Interviewer: The target is a eukaryotic rhamnose mutarotase, with this sequence: MAPKRVCQIIRIKPDRLDEYVHLHANAWPGVLETLEQAHFKNYTIHHYAENNLLIAHFTYVGDDWEGDCQKIAENEETRRWWALTDGMQESLVEGATGSGGEKGWWVDLPEVFHFEGSR

The starting antibody Fv is: VH: EVQLVESGGGLVQPGGSLRLSCAASGFTFSVSYIHWVRQAPGKGLEWVASIFPSLELISYADSVKGRFTISADTSKNTAYLQMNSLRAEDTAVYYCARQLEYDRGHRGHGALGYWGQGTLVTVSS VL: DIQMTQSPSSLSASVGDRVTITCRASQSIRNALAWYQQKPGSAPSLLIYSASNLQSGVPSRFSGSRSGTDFTLTISSLQPEDFATYYCQQGYSGPELTFGQGTKVEIK

Structure prediction before any mutation:
């Protein structure tokens, strides 16, 4: 399977940014292990202050995207984590209710360019 | 400069109670993990409890669950350890420590970067 | 529960010696291992975090390494101020931490 590159955006509540940053500096081992088992690689989150945007990017190297995403969503420590981080964010998805909701939470962005490089 | 100053140690009888304080400065207390670590005389280090103050994320060692309560007052930049039903084996120097987040781009992974000087608790009849 | 088994419990060494202290985790903790130095009457101080990274201000004669669940603290050339007790500590289990039993490094 070719790797799947994912880029997603959401807004951060600006008065919760410090909590968000420090919480991620001490990310829970169970959450990190869940991402590892779901075949997520090079997971980064960037912040663009002018628009209060968080920009997540990672490479998925598994072979069952839907199944791996469902395993993440079923993980109890991840659901406890989302209960904290969802409250710090504002979704750009109309009618969204949280990371575990049917409408999604982060907005997926289409890839418009990729250069693999030789090494 | 990060500073952590413990206070409230002393002599107490078995079954008694004592409250320790950890006054913090030089960092954003409300969003930092604060730990209590103890050391019995002549013994090694034992982790006791932790708190992330603004979210009240709290954990305890099994040896103290149900007897000790960790708390924080973010308006005073102070963490507390309420110790109830004290036993002789609770005799120790109690340290408060701040968890390292990043250092030069590397994650701390639970390392305790900053320590107070400790406060002695003696449980003796 | 993650157990940290530290060895030896004590050792004697001379100034200039290369000293090696070992810590074994009971399960994988990836790189979530710290080393501390403690002198009598003082609080511990952080030497190494994340298995191999020196804390700011720590002399370069200290180094840490990992091989699977085995972690090593090395002092390349022991100095008089290095006679102390050393502890390893895992941070993999979240905010729940576990220390090794300690290694006392004594002169001679």
């Amino acid at each position: 399977m070719a790797p799947k590159r994912v880029c997603q955006i959401i807004r951060i509540k600006p008065d919760r940014l410090d909590e968000y940053v420090h919480l991620h500096a001490n990310a829970w081992p169970g959450v990190l292990e869940t991402l590892e088992q779901a075949h997520f690689k090079n997971y980064t989150i960037h912040h663009y202050a002018e628009n209060n945007l968080l920009i997540a990017h990672f490479t998925y190297v598994g072979d069952d995207w839907e199944g791996d995403c469902q395993k993440i969503a079923e993980n109890e420590e991840t659901r406890r984590w989302w209960a904290l981080t969802d409250g710090m964010q504002e979704s750009l998805v109309e009618g969204a209710t949280g990371s575990g909701g049917e409408k999604g939470w982060w907005v997926d962005l289409p890839e418009v360019f990729h250069f693999e490089g030789s090494r | 400069e990060v500073q952590l100053v413990e206070s409230g140690g002393g002599l107490v009888q078995p079954g008694g109670s004592l409250r320790l304080s950890c006054a913090a400065s030089g960092f954003t207390f409300s969003v930092s993990y604060i730990h209590w670590v103890r050391q019995a005389p002549g013994k090694g280090l034992e982790w006791v409890a932790s708190i992330f103050p603004s979210l009240e994320l709290i954990s305890y060692a099994d040896s103290v669950k149900g007897r000790f309560t960790i708390s924080a007052d973010t308006s005073k930049n102070t963490a507390y350890l309420q110790m109830n039903s004290l036993r002789a084996e609770d005799t120790a120097v109690y340290y408060c420590a701040r968890q390292l987040e990043y250092d030069r781009g590397h994650r701390g992974h639970g390392a305790l970067g900053y320590w107070g000087q400790g406060t002695l608790v003696t449980v003796s009849s | 529960d993650i157990q940290m088994t530290q060895s030896p419990s004590s050792l004697s060494a001379s100034v200039g010696d290369r000293v090696t202290i070992t810590c074994r985790a009971s399960q994988s903790i990836r790189n979530a291992l710290a080393w501390y130095q403690q002198k009598p009457g003082s609080a511990p101080s952080l030497l190494i975090y994340s298995a191999s990274n020196l804390q700011s201000g720590v002399p370069s004669r200290f180094s840490g390494s990992r091989s699977g669940t085995d972690f090593t603290l090395t002092i390349s050339s022991l100095q008089p101020e290095d006679f102390a007790t050393y502890y390893c500590q895992q941070g993999y289990s979240g905010p729940e931490l576990t220390f090794g039993q300690g290694t006392k490094v004594e002169i001679k």

All structures and outcomes here come from computation rather than experiment.

Numbering each chain sequentially, what happens with aspartate in place of VH Glu101 and asparagine in place of VL Gly91?

Designer: Predicted binding is greatly reduced. Glu101 hydrogen-bonds to target His22 and Asn26 and packs against His22 and Ala25, while Gly91 only grazes target Pro29. The variant has no reliable pose. Aspartate keeps the charge but may be too short to reach those partners, though either mutation could be responsible.

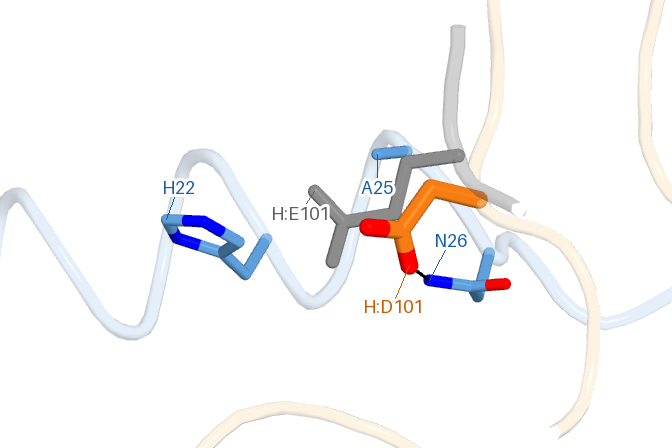
Aspartate in place of VH Glu101 near target His22, Ala25 and Asn26, with the old side chain gray, the new one orange and the target blue. Dashes in these pictures mark polar contacts in a single prediction; a bond that most other predictions lack is treated as absent in the text.

Interviewer: What about lysine in place of VH Arg107 and arginine in place of VL Ser93?

Designer: This underperforms badly in silico. Arg107 hydrogen-bonds to the target backbone at His24 and Ala25, and Ser93 just brushes target Pro29. Lysine offers fewer hydrogen-bond donors and arginine adds bulk at position 93, but without a dependable pose the cause is unclear.

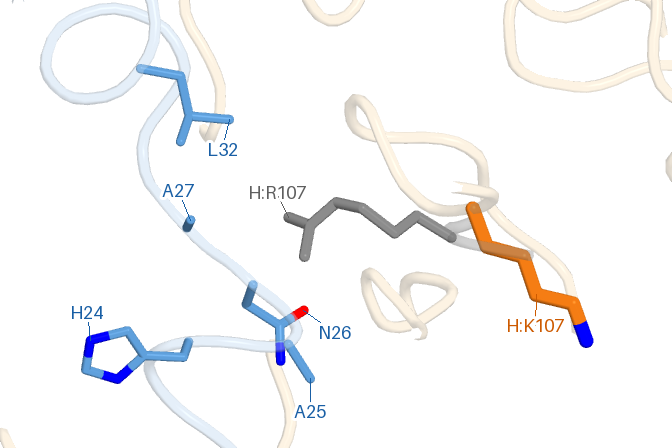
Lysine in place of VH Arg107, with target His24 to Ala27 and Leu32.

Interviewer: Take histidine in place of VH Tyr33, isoleucine in place of VH Leu57, glutamine in place of VL Tyr92 and glycine in place of VL Ser93.

Designer: Predicted binding is much weaker, with no trustworthy pose. On the target, Tyr33 rests on Asn26, Leu57 lies against Trp28 and Leu84, and Tyr92 hydrogen-bonds to Glu33. Reshaping all three contacts together may be too disruptive.

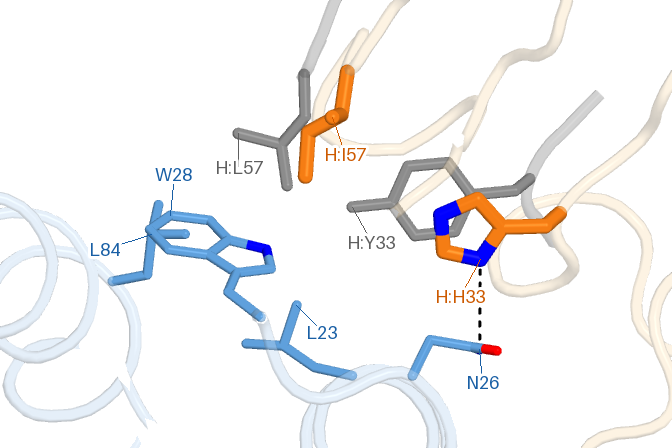
Isoleucine in place of VH Leu57 and histidine in place of VH Tyr33, with target Leu23, Asn26, Trp28 and Leu84.

Interviewer: And valine in place of VH Leu57, with aspartate in place of VL Gly94?

Designer: Predicted binding is reduced. The shorter valine keeps target Trp28 but loses Leu84. Gly94 skims target Pro29, and aspartate adds only a faint touch on Ala27. Less hydrophobic contact, or a charge with no partner, could explain it.

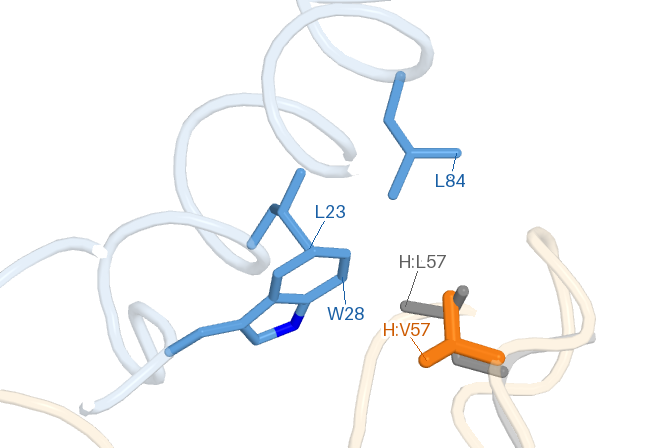
Valine in place of VH Leu57, with target Leu23, Trp28 and Leu84.

Interviewer: What comes of proline in place of VH Leu57, tyrosine in place of VH Gln99, glutamine in place of VL Arg30 and phenylalanine in place of VL Gly91?

Designer: The variant underperforms in silico. Pro57 makes no lasting contact, and Tyr99 packs on target Asn26 where glutamine hydrogen-bonded. Gln30 trades salt bridges with target Glu33 and Glu36 for a hydrogen bond and packing at Glu33. The pose shifts: VL Phe91 and Ala32 meet target Pro29 and VL Tyr92 engages Gly30, but VH Glu101 leaves His22 and Ala25. The gains apparently fail to cover the losses.

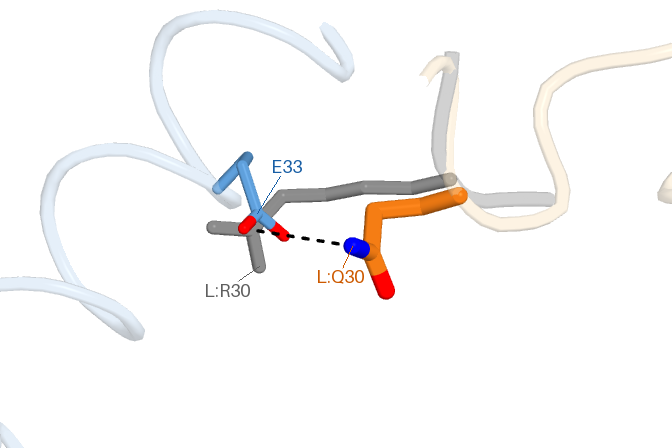
Glutamine in place of VL Arg30 beside target Glu33, with the old binder laid onto the new pose.

Interviewer: Consider threonine in place of VH Ser54, arginine in place of VH Glu101, methionine in place of VL Tyr92 and tyrosine in place of VL Gly94.

Designer: Predicted binding is sharply reduced, and no credible pose emerges. Ser54 hydrogen-bonds to target Glu19, which threonine could still do in principle. However, Arg101 reverses the charge facing target His22 and Asn26, and Met92 has no hydroxyl for target Glu33. Either might contribute.

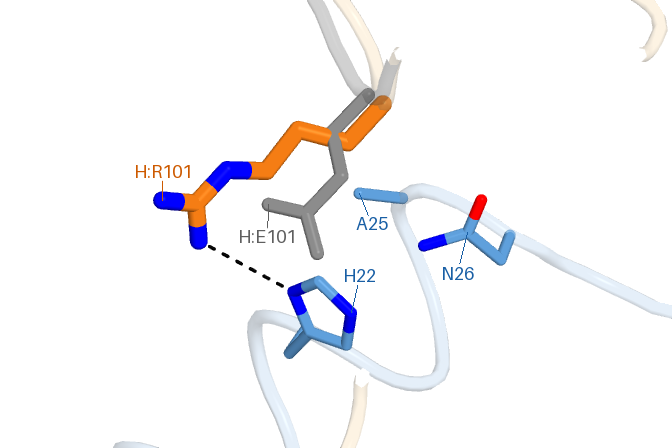
Arginine in place of VH Glu101, with target His22, Ala25 and Asn26.

Interviewer: How about histidine in place of VH Ser54 and asparagine in place of VL Arg30?

Designer: Predicted binding is far weaker. His54 lies against target Glu19 without serine's hydrogen bond, and Asn30 touches target Glu33 with neither salt bridge. VH Gln99 also loses its bond to target Asn26. New contacts at target Ala25 and Pro29 seem too little to replace these polar links.

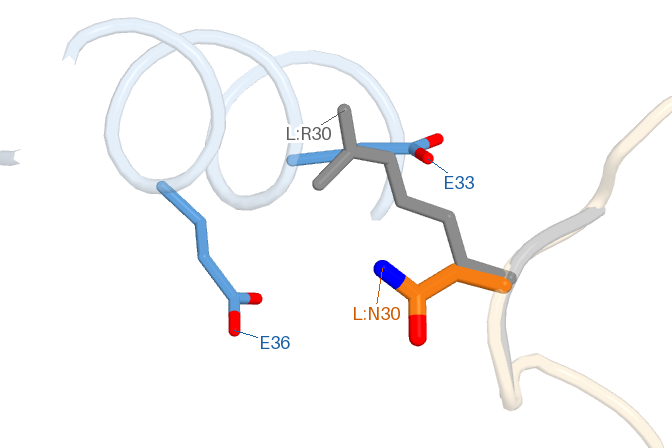
Asparagine in place of VL Arg30 near target Glu33 and Glu36, with the old binder laid onto the new pose.

Interviewer: Suppose we have threonine in place of VH Val31, lysine in place of VL Arg30, phenylalanine in place of VL Tyr92 and isoleucine in place of VL Gly94.

Designer: That underperforms in silico. Thr31 keeps target Glu19 and His22 but loses Asp18, and Lys30 forms a salt bridge with Glu33 alone. Phe92 and Ile94 both pack against target Pro29, but phenylalanine cannot hydrogen-bond to Glu33. A weaker hold on the target's acidic residues is a plausible cause.

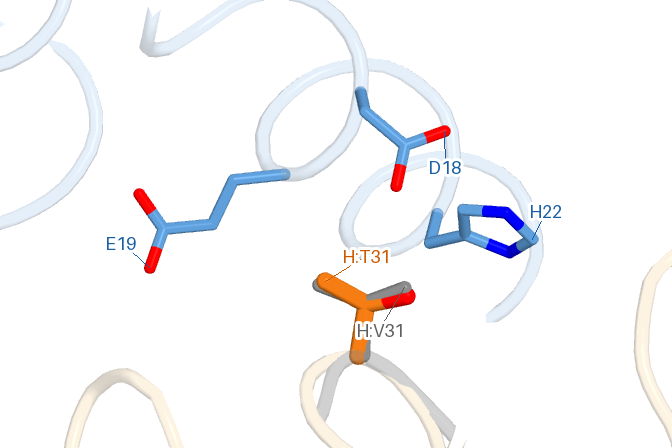
Threonine in place of VH Val31, with target Asp18, Glu19 and His22.

Interviewer: What of leucine in place of VH Ser54, threonine in place of VH Leu55, methionine in place of VH Arg107 and tyrosine in place of VL Gly94?

Designer: Predicted binding is heavily reduced, and the pose is uncertain. Leu55 sits against target Leu23 and Met88, a hydrophobic patch that probably suits threonine less. The side chains that hydrogen-bond to target Glu19 and to the His24 and Ala25 backbone also go. No single mutation can be blamed.

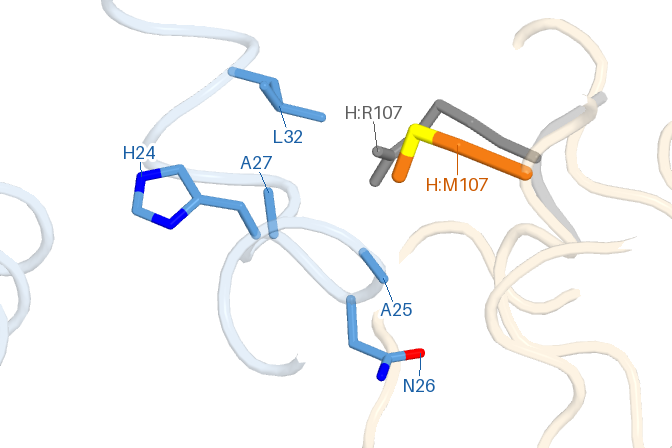
Methionine in place of VH Arg107 near target His24 to Ala27 and Leu32, with the variant laid onto the earlier pose.

Interviewer: And valine in place of VH Phe52, with glycine in place of VH Glu101?

Designer: Predicted binding is much weaker, with no convincing pose. Phe52 covers target His22 and Leu23, and Glu101 also holds His22. Shrinking both side chains probably leaves that part of the target helix poorly supported.

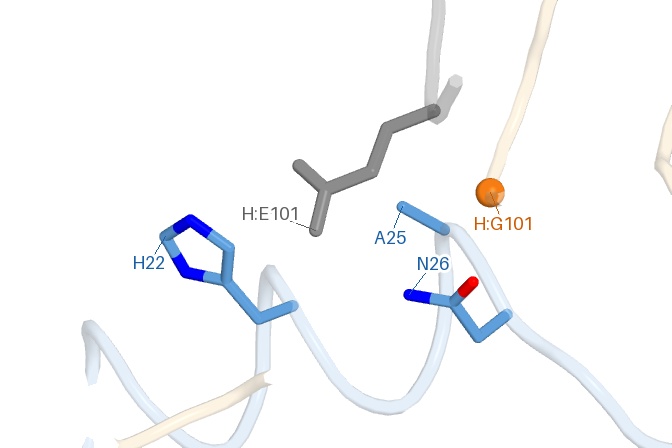
Glycine in place of VH Glu101, with target His22, Ala25 and Asn26.

Interviewer: What happens with threonine in place of VH Tyr33, histidine in place of VH Ser54, arginine in place of VH Leu55 and glutamine in place of VL Arg30?

Designer: It underperforms severely in silico and lacks a reliable pose. The ring against target Asn26 disappears, as does the charge paired with Glu33 and Glu36. Arginine also brings a charge to the hydrophobic patch at target Leu23 and Met88. Any of these could hurt.

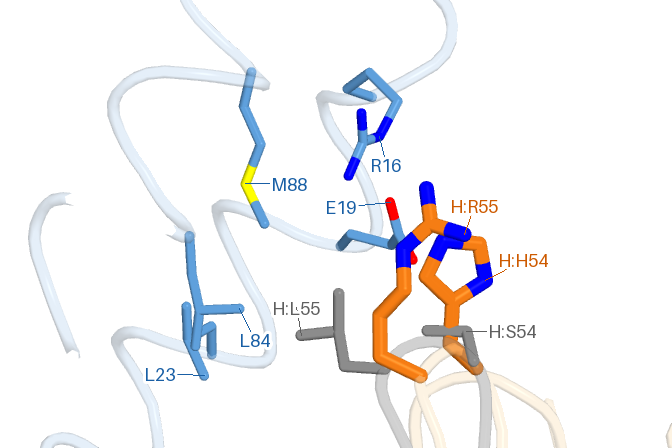
Arginine in place of VH Leu55 and histidine in place of VH Ser54 near target Glu19, Leu23 and Met88, with the variant laid onto the earlier pose.

Interviewer: How about tryptophan in place of VH Tyr102 and glutamine in place of VH Arg107?

Designer: Predicted binding is improved, and this becomes the best design so far. Trp102 packs against target Ala25 as tyrosine did, and adds a backbone-to-backbone hydrogen bond with it. Gln107 keeps the bond to the target His24 backbone but drops the one to Ala25. The loop may sit better, though I cannot separate the two mutations.

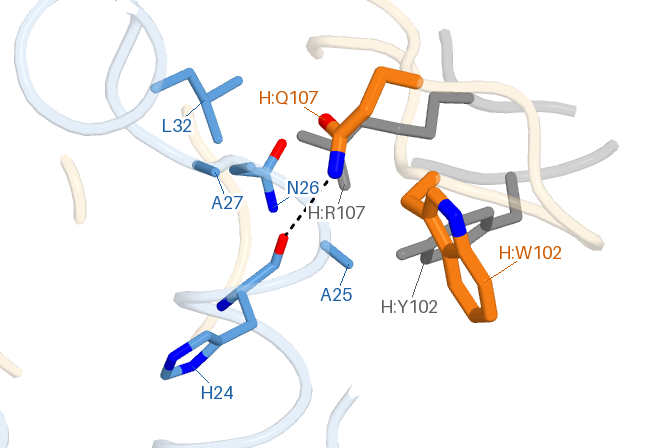
Glutamine in place of VH Arg107 and tryptophan in place of VH Tyr102, with target His24 to Ala27 and Leu32.

Interviewer: On that design, take glutamate in place of VH Ser54, leucine in place of VH Glu101, asparagine in place of VL Arg30 and lysine in place of VL Gly94.

Designer: Predicted binding is greatly reduced, and the pose cannot be trusted. Glu54 may repel target Glu19, serine's former partner. Leucine's side chain cannot hydrogen-bond to target His22 or Asn26, and asparagine cannot keep Arg30's remaining salt bridge, with Glu33.

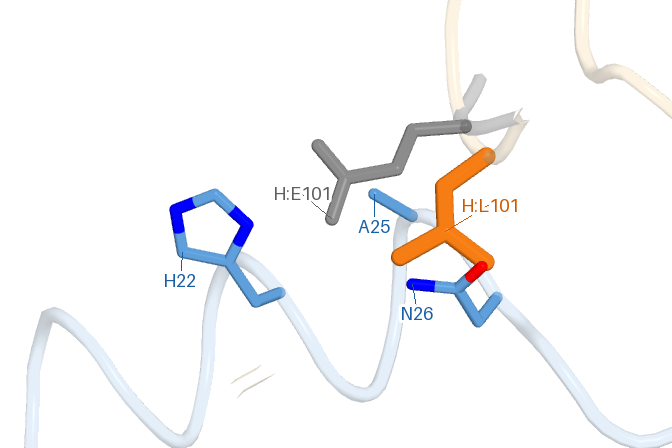
Leucine in place of VH Glu101 near target His22, Ala25 and Asn26, with the variant laid onto the earlier pose.

Interviewer: What about just alanine in place of VL Gly94?

Designer: Predicted binding is essentially unchanged, so glycine stays. The added methyl turns a glancing contact with target Pro29 into packing, which seems tolerated but brings no clear benefit.

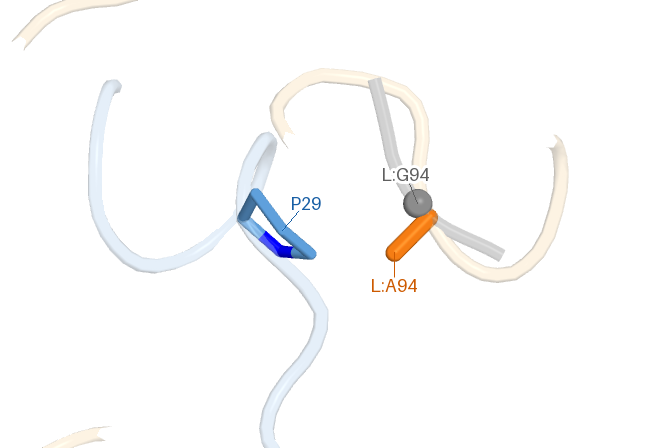
Alanine in place of VL Gly94 beside target Pro29.

Interviewer: And histidine in place of VH Leu55, with phenylalanine in place of VL Gly94?

Designer: This underperforms the best design so far by a wide margin in silico, with no dependable pose. Leu55 now contacts target Glu19 as well as Leu23 and Met88. A polar ring may fit there poorly, or phenylalanine may crowd target Pro29.

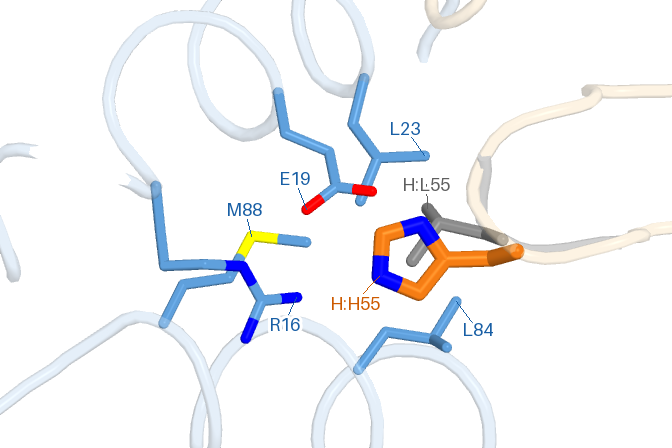
Histidine in place of VH Leu55 near target Glu19, Leu23 and Met88, with the variant laid onto the earlier pose.

Interviewer: What does methionine in place of VH Gln107 do alone?

Designer: Predicted binding is stronger, making this the best design so far. The hydrogen bond to the target His24 backbone goes, and methionine only lightly touches His24, Ala25, Ala27 and Leu32. Such faint contacts hardly explain the gain, although a flexible nonpolar side chain may suit this partly hydrophobic spot. The earlier methionine variant probably suffered from its other mutations.

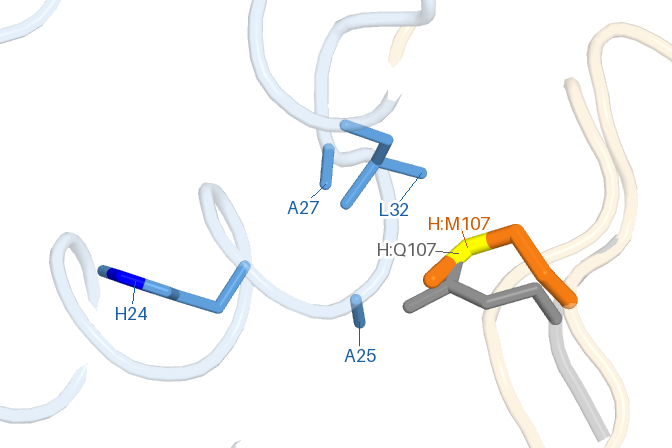
Methionine in place of VH Gln107, with target His24, Ala25, Ala27 and Leu32.

Interviewer: From there, what about phenylalanine in place of VH Tyr33, valine in place of VH Leu100, tyrosine in place of VH Trp102 and tyrosine in place of VL Arg30?

Designer: The variant outperforms in silico and is kept. Tyr30 exchanges the salt bridge with target Glu33 for packing across Pro29, Glu33 and Glu36, plus a hydrogen bond to Glu36. Phe33 loses the hydrogen bond that tyrosine had come to make with target Trp28, but adds Leu23 to its Asn26 contact. Val100 remains peripheral, and Tyr102 keeps both interactions with target Ala25, so these do not require tryptophan.

Elsewhere, VH Met107 settles against target Ala27, VH His109 meets Pro29 and VL Ser28 bonds to Glu33. VH Phe52 and Glu101 loosen their hold on target His22, and VH Leu57 leaves Leu84. Broader packing may explain the gain, but no mutation can take sole credit.

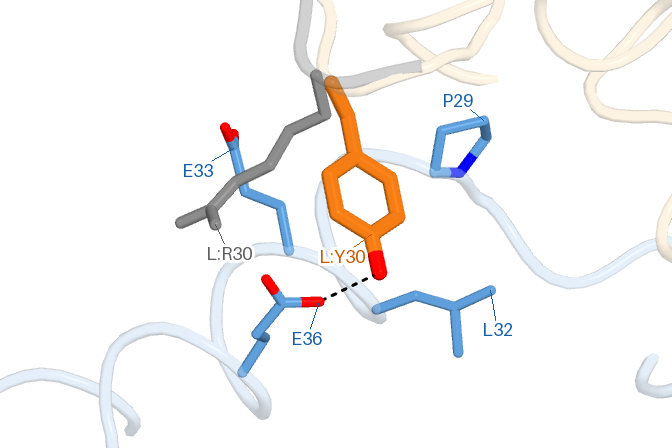
Tyrosine in place of VL Arg30 near target Pro29, Leu32, Glu33 and Glu36, with the old binder laid onto the new pose.

Interviewer: Which design is best overall?

Designer: That one, with a confidently modelled interface and far stronger predicted binding than the start. It carries VH Phe33, Val100 and Met107 and VL Tyr30, with the original VH Tyr102 restored: VH: EVQLVESGGGLVQPGGSLRLSCAASGFTFSVSFIHWVRQAPGKGLEWVASIFPSLELISYADSVKGRFTISADTSKNTAYLQMNSLRAEDTAVYYCARQVEYDRGHMGHGALGYWGQGTLVTVSS VL: DIQMTQSPSSLSASVGDRVTITCRASQSIYNALAWYQQKPGSAPSLLIYSASNLQSGVPSRFSGSRSGTDFTLTISSLQPEDFATYYCQQGYSGPELTFGQGTKVEIK

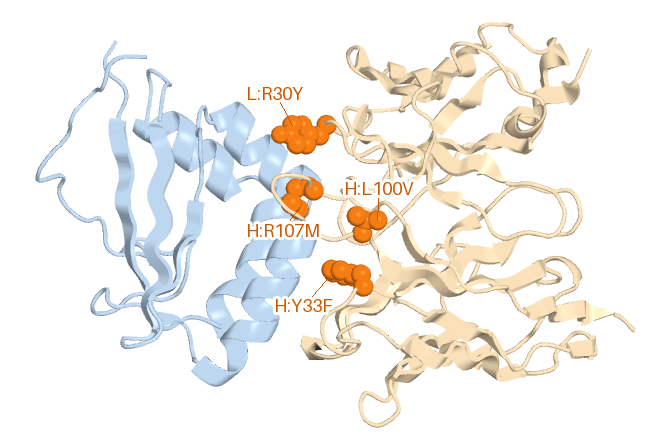
The final complex, with the target pale blue, the binder pale orange and side chains that differ from the start as orange spheres.

Interviewer: What does this target want from a binder?

Designer: The predictions favor close coverage of the target from Glu19 to Glu36. Its Leu23 is met by hydrophobic VH Phe33, Phe52 and Leu55, the last also reaching Met88. Small, polar VH Ser54 hydrogen-bonds to target Glu19, while VH Gln99 and Glu101 bond to Asn26. An aromatic residue at VH 102 packs against target Ala25, and methionine at VH 107, the only improvement isolated, lies against Ala27 and Leu32. Tyrosines at VL 30 and 92 combine packing on target Pro29 with hydrogen bonds to Glu36 and Glu33, so a salt bridge there appears optional.

The predictions disfavor replacing VH Ser54 or Glu101, putting polar residues at VH 55, shortening VH Leu57 and going beyond alanine at VL 94. Those warnings are tentative, because each such mutation came with others.